Target, a DUF4168 domain-containing protein from Hymenobacteraceae: MKTILFSTCLFLALAFSASAQEAPKNDAVEKTSVSISRRMVQEMGLNEVDFIQVRNLNQERLQKAAQASRTYDNDPSSLETALREIDEEFETKLFRILSNRQLEAYAEFKLKPEGNFLSLVQQVSPKSKKKR

Starting nanobody (VHH): QVQLQESGGGLVQPGGSLRLSCAASGFTLSNFLMSWVRQAPGEGREWVSSISSYTGTTYYADSVKGRFTIARDNVKNTLYLLMDSLKSDDTAVYYCARFPPFGLPGRPSWGQGTQVTVSS

Computed backbone of the complex, before any changes:
Amino acid sequence: MKTILFSTCLFLALAFSASAQEAPKNDAVEKTSVSISRRMVQEMGLNEVDFIQVRNLNQERLQKAAQASRTYDNDPSSLETALREIDEEFETKLFRILSNRQLEAYAEFKLKPEGNFLSLVQQVSPKSKKKR
Amino acid sequence: QVQLQESGGGLVQPGGSLRLSCAASGFTLSNFLMSWVRQAPGEGREWVSSISSYTGTTYYADSVKGRFTIARDNVKNTLYLLMDSLKSDDTAVYYCARFPPFGLPGRPSWGQGTQVTVSS
Repeated sequence: MKTILFSTCLFLALAFSASAQEAPKNDAVEKTSVSISRRMVQEMGLNEVDFIQVRNLNQERLQKAAQASRTYDNDPSSLETALREIDEEFETKLFRILSNRQLEAYAEFKLKPEGNFLSLVQQVSPKSKKKR
Repeated sequence: QVQLQESGGGLVQPGGSLRLSCAASGFTLSNFLMSWVRQAPGEGREWVSSISSYTGTTYYADSVKGRFTIARDNVKNTLYLLMDSLKSDDTAVYYCARFPPFGLPGRPSWGQGTQVTVSS
């Protein structure tokens, strides 16, 4: 009885460590996704349904970008390719949501630092790349 | 310098077909997200279709899905829109657009457009 409980506790401790590494949302991803999505509401005039969809798209691309930054930490060429594909997938999904007027507003917004994908990636990347 | 030149528009009867072309110069077309956008009289511009860089994945607005096909010819550096089963609602000026990739400054590059008219 005690040996079974001890083994269960040890297994849970290992699983807890693995879950902590995989389960916790990147706090920077969530904060950055909300922040950029609220700016996009202001810049493009999104309604509430579109805002929810846009926020989900932003969270998806920033999570993928954070993962790509970890995966290709020492491989700038592969990182650039991954980030390009991530952003193009995002933009294609976004184009399905936005009207033509909103597409023009989005194109202008991308020129601003707060709308630039590389700037957003820096906000969600590992410490050695982020915040310096 | 970047240039986009659309052609292939014209007058067509409902149910007819057209192929639009967009000749690109000053850049390699397959390195960019390329799109077709249209503008009907008195309306804003409406996104129609895109083709992704690298993989060439295609995307369509619901209003044209199943009727339109976007394609590119990397040898000729030309983007196409094959339009079938045309309706009066498809009447518009059609533009080819190159959106800037991430990390590059700039605005979208647009062509001058080609008129498609579907007469009832």

The site is a mostly helical stretch of the target from Glu80 to Leu118. It mixes charged residues, including Glu80, Arg84, Glu85 and Glu88, with hydrophobic ones such as Leu83, Phe95, Leu103, Phe117 and Leu118. Numbering is sequential along each chain and follows no antibody scheme.

All structures and binding effects described here are computed, not measured. Each candidate is compared with the reference, the best design so far. At first this is the starting nanobody, which cannot be placed reliably on the target.

## Candidate 1

Ser53→Phe, in the binder's CDR2, underperforms in silico. A small hydroxyl side chain gives way to a bulky ring, but neither version has a dependable pose, so contacts cannot explain the result.

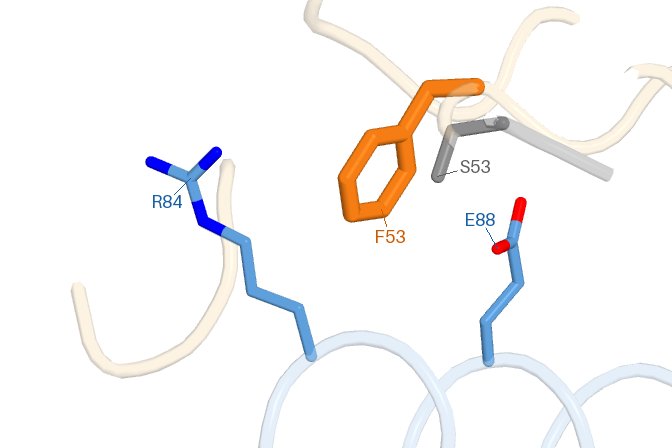
Ser53→Phe near target Arg84 and Glu88, with the old side chain in gray, the new one in orange and target residues in blue. In every panel, a dashed line is a polar contact in that particular model; the discussion ignores those that don't recur across predictions.

## Candidate 2

Leu33→Tyr, in CDR1, is predicted to weaken binding. Tyrosine is larger and more polar than leucine, though with both placements uncertain, neither property can be blamed.

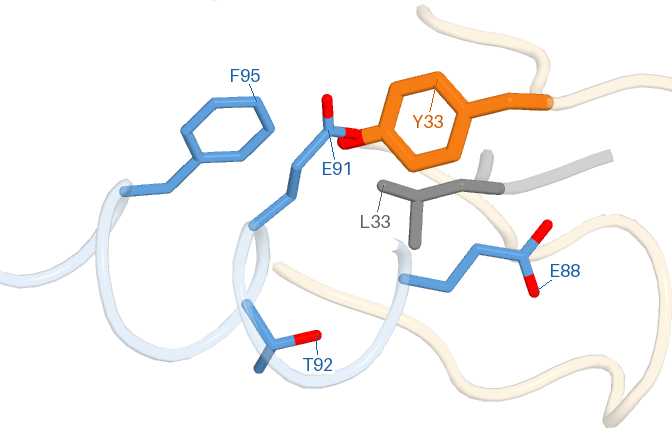
Leu33→Tyr with target Glu88, Glu91, Thr92 and Phe95.

## Candidate 3

The CDR2 replacement Ser52→Asn is probably inferior by the score. It exchanges a hydroxyl for a longer amide, and there are still no trustworthy contacts to compare. Serine stays.

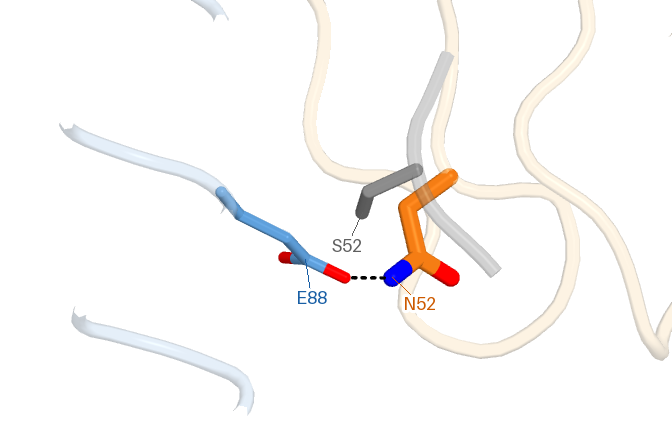
Ser52→Asn beside target Glu88, with the old binder laid onto the new pose.

## Candidate 4

Leu33→Ile is expected to reduce affinity. Isoleucine matches leucine in size but branches closer to the backbone, which suggests that shape matters here, although the pose remains unresolved.

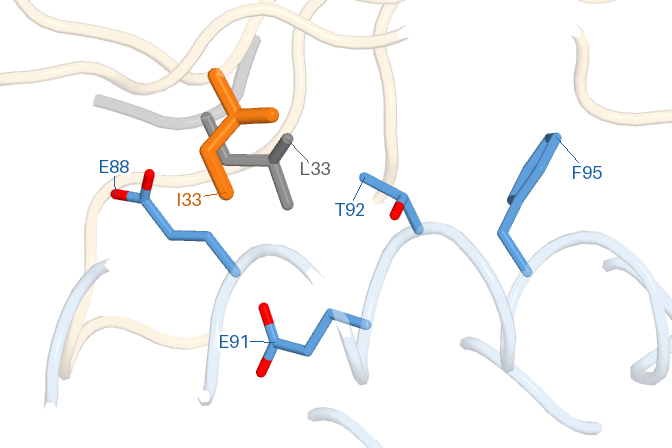
Leu33→Ile with target Glu88, Glu91, Thr92 and Phe95.

## Candidate 5

Phe99→Met, in CDR3, leaves predicted binding about the same. A flexible hydrophobic chain settles the pose no better than the ring does, and the starting nanobody remains the reference.

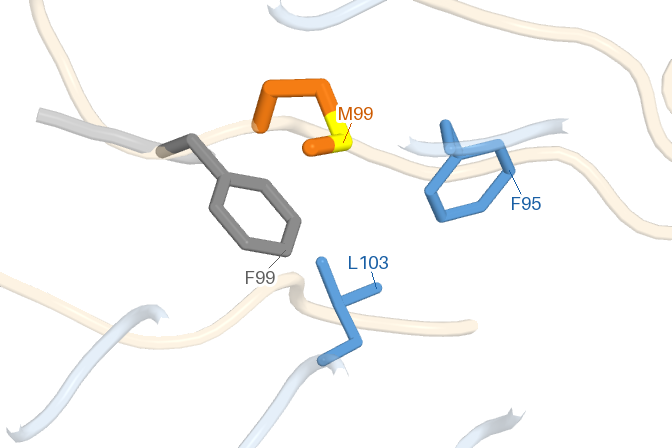
Phe99→Met near target Phe95 and Leu103.

## Candidate 6

With Thr55→Tyr in CDR2, the modelled interface improves. The binder now adopts a credible pose, in which Tyr55 rests against target Glu85 and makes a backbone hydrogen bond to it. The broad ring plausibly covers more of the helix surface than threonine can. Tyr55 is carried forward.

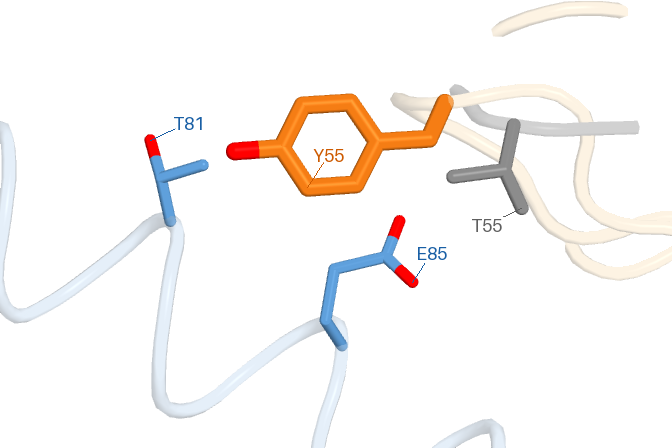
Thr55→Tyr with target Thr81 and Glu85.

## Candidate 7

Gly103→Arg, in CDR3, is predicted to strengthen binding greatly. Glycine only grazes target Asn116 and Leu118, whereas arginine lies against Glu80 and Leu118 and forms a salt bridge with Glu80. Its long aliphatic stem and positive tip seem well matched to a spot that offers both a leucine and an acid.

Elsewhere, binder Thr57 gains a hydrogen bond to target Glu85 and binder Phe102 reaches target Glu80, while binder Leu33 loses contact with target Phe95. Arg103 joins Tyr55 in the reference.

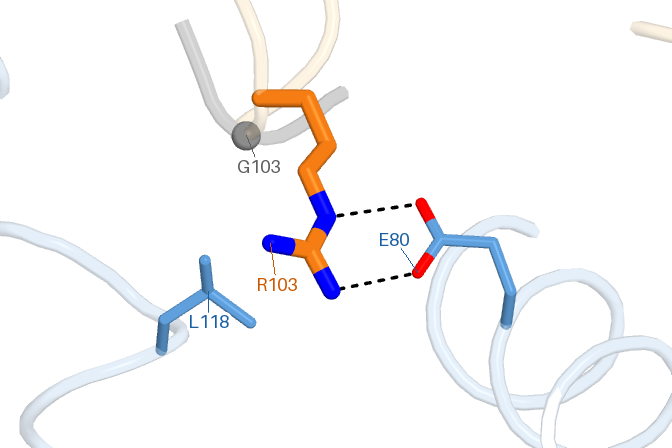
Gly103→Arg with target Glu80 and Leu118.

## Candidate 8

Phe99→Val is about level with the reference by the score. Phenylalanine touches target Phe95 and Leu103, and the shorter valine keeps only Phe95. Binder Leu33 regains its contact with target Phe95, perhaps in compensation, while binder Phe102 parts from target Glu80. Phe99 is retained.

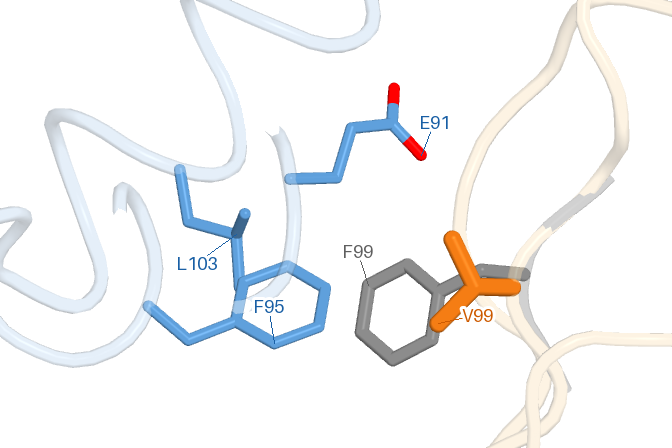
Phe99→Val with target Glu91, Phe95 and Leu103.

## Candidate 9

Leu33→Trp underperforms by a wide margin in silico. Leucine sits against target Glu88, but with tryptophan the binder no longer has a reliable placement. Together with the tyrosine and isoleucine results, this suggests a space that suits leucine's shape and tolerates neither extra bulk nor different branching.

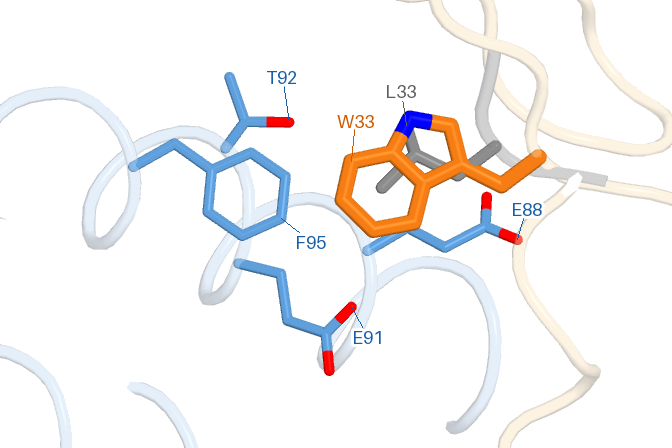
Leu33→Trp with target Glu88, Glu91, Thr92 and Phe95.

## Candidate 10

With Tyr55→Ser, the modelled interface deteriorates. In the reference, tyrosine covers target Thr81 and Glu85, while serine scarcely reaches Glu85. Binder Ser52 and Thr57 also lose their hydrogen bonds to that glutamate, and binder Arg107 loses a salt bridge with target Glu104. The ring may therefore help hold its neighbours in position.

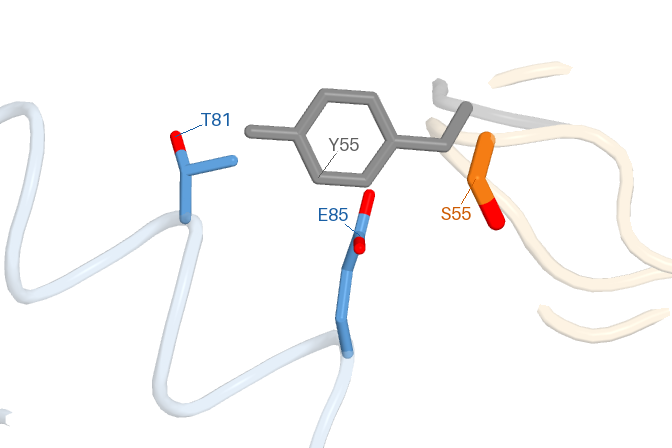
Tyr55→Ser with target Thr81 and Glu85.

## Candidate 11

Phe102→Glu, in CDR3, is expected to reduce affinity sharply. Phenylalanine nestles among target Glu80, Leu83, Arg84, Asp87, Phe117 and Leu118, of which glutamate keeps only Leu118. A carboxylate is probably a poor fit for a partly hydrophobic patch bordered by acids.

The changes also spread: binder Asn31 and Thr57 lose their hydrogen bonds to target Arg84 and Glu85 respectively, and binder Arg103 no longer packs against target Glu80. Binder Tyr55 does regain its backbone hydrogen bond to target Glu85.

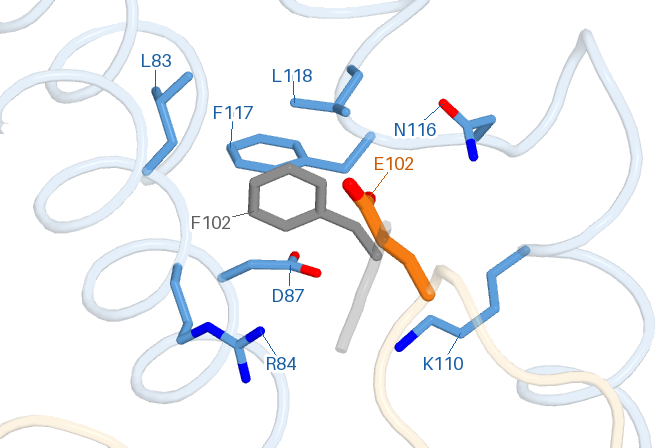
Phe102→Glu among target Leu83, Arg84, Asp87, Lys110, Asn116, Phe117 and Leu118.

## Candidate 12

Tyr54→Val, in CDR2, outperforms the reference in silico. Tyrosine leans on target Arg84, whereas valine meets target Thr81. A compact hydrophobic group may fit neatly against threonine's methyl, though this exchange of contacts does not by itself explain the gain. The new reference carries Val54, Tyr55 and Arg103.

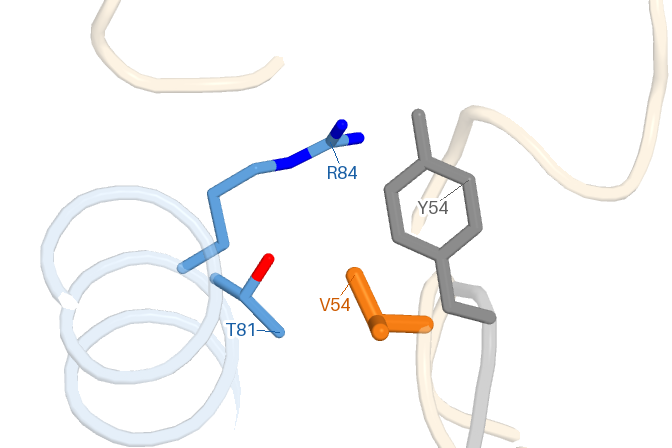
Tyr54→Val with target Thr81 and Arg84.

## Candidate 13

Tyr55→Asn is inferior by the score. Asparagine makes a hydrogen bond to target Glu85 but gives up the ring's packing against Thr81 and Glu85. On the binder, Ser52 switches its hydrogen bond from target Glu85 to Glu88, Val54 shifts from target Thr81 to Glu85, and Thr57 loses its bond to target Glu85. The new polar contact apparently cannot stand in for the aromatic surface.

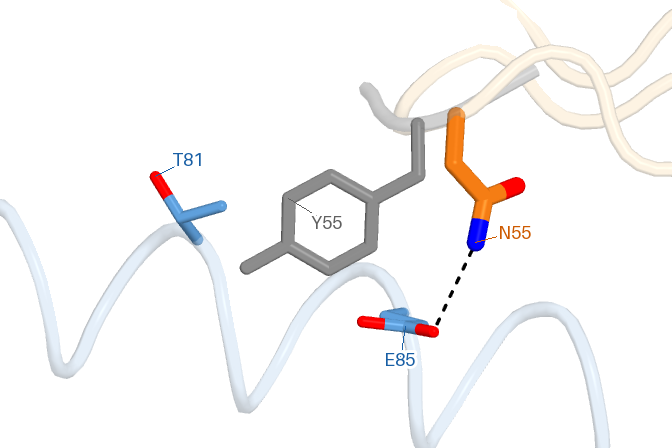
Tyr55→Asn with target Thr81 and Glu85.

## Candidate 14

Tyr55→Thr, which restores the starting residue, is predicted to weaken binding. Threonine still touches target Glu85 but not Thr81, and binder Val54 again moves from target Thr81 to Glu85. Binder Ser52 gains a hydrogen bond to target Glu88, but binder Thr57 loses its bond to target Glu85 and binder Tyr59 leaves target Glu89. As with serine and asparagine, the smaller side chain seems to leave CDR2 less well seated.

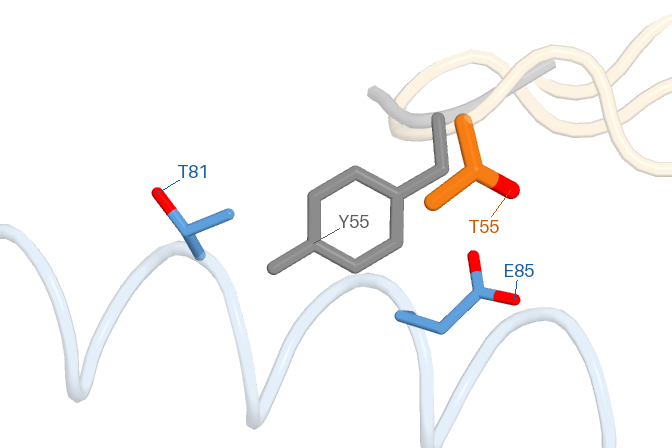
Tyr55→Thr with target Thr81 and Glu85.

## Candidate 15

Tyr59→Lys, in CDR2, underperforms in silico. Tyrosine spans target Glu89 and Thr92, while lysine keeps only Thr92 and forms no salt bridge despite the nearby glutamates. The likely cost is packing lost with no charge pair in return, and Tyr59 stays.

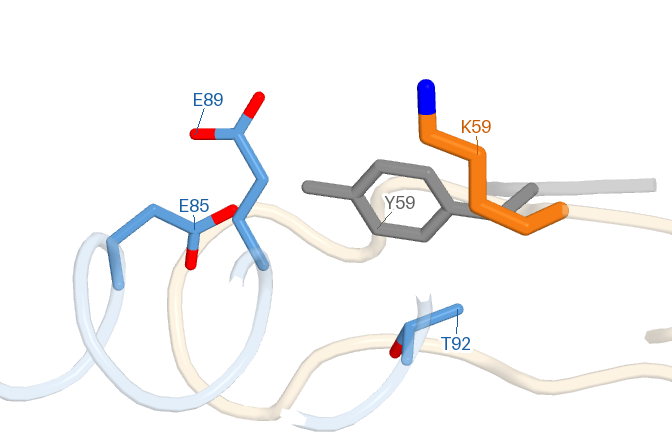
Tyr59→Lys with target Glu85, Glu89 and Thr92.

## The final design

The best design is candidate 12, which combines Tyr54→Val, Thr55→Tyr and Gly103→Arg. It is far superior to the start by the score, and its interface is predicted with confidence.

Final sequence: QVQLQESGGGLVQPGGSLRLSCAASGFTLSNFLMSWVRQAPGEGREWVSSISSVYGTTYYADSVKGRFTIARDNVKNTLYLLMDSLKSDDTAVYYCARFPPFRLPGRPSWGQGTQVTVSS

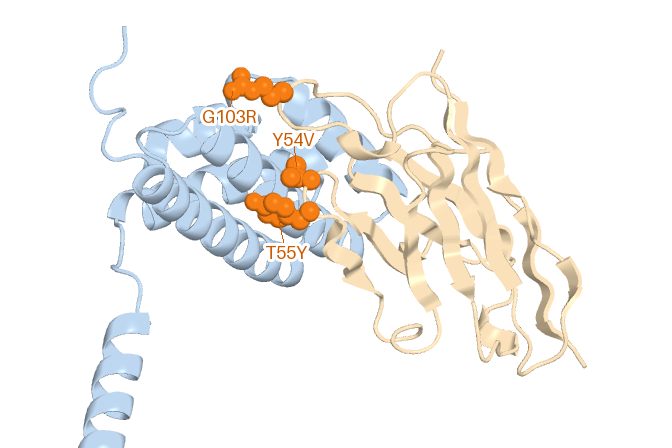
The final complex, with the target in pale blue, the binder in pale orange and the side chains that differ from the start as orange spheres.

## What the target wants

In the binder's CDR3, the predictions favor phenylalanine at 102, in the patch around target Leu83, Phe117 and Leu118, and a long positive arginine at 103, paired with target Glu80. Binder position 99, facing target Phe95, is more tolerant: the hydrophobic residues methionine and valine each do about as well as phenylalanine.

In CDR2, they favor a compact valine at 54 and a broad tyrosine at 55, together covering target Thr81 and Glu85. Around them, binder Ser52, Ser53 and Thr57 supply hydrogen bonds to the target's Arg84, Glu85 and Glu88 cluster, and binder Tyr59 lies across target Glu89 and Thr92. In CDR1, Leu33 against target Glu88 is preferred to every alternative tried.

The modelled results argue against an acid at binder position 102, aromatic bulk or isoleucine at 33, small polar residues at 55, lysine at 59, phenylalanine at 53 and probably asparagine at 52. Although the site is rich in acids, added positive charge is favored here only where it finds a partner and preserves packing.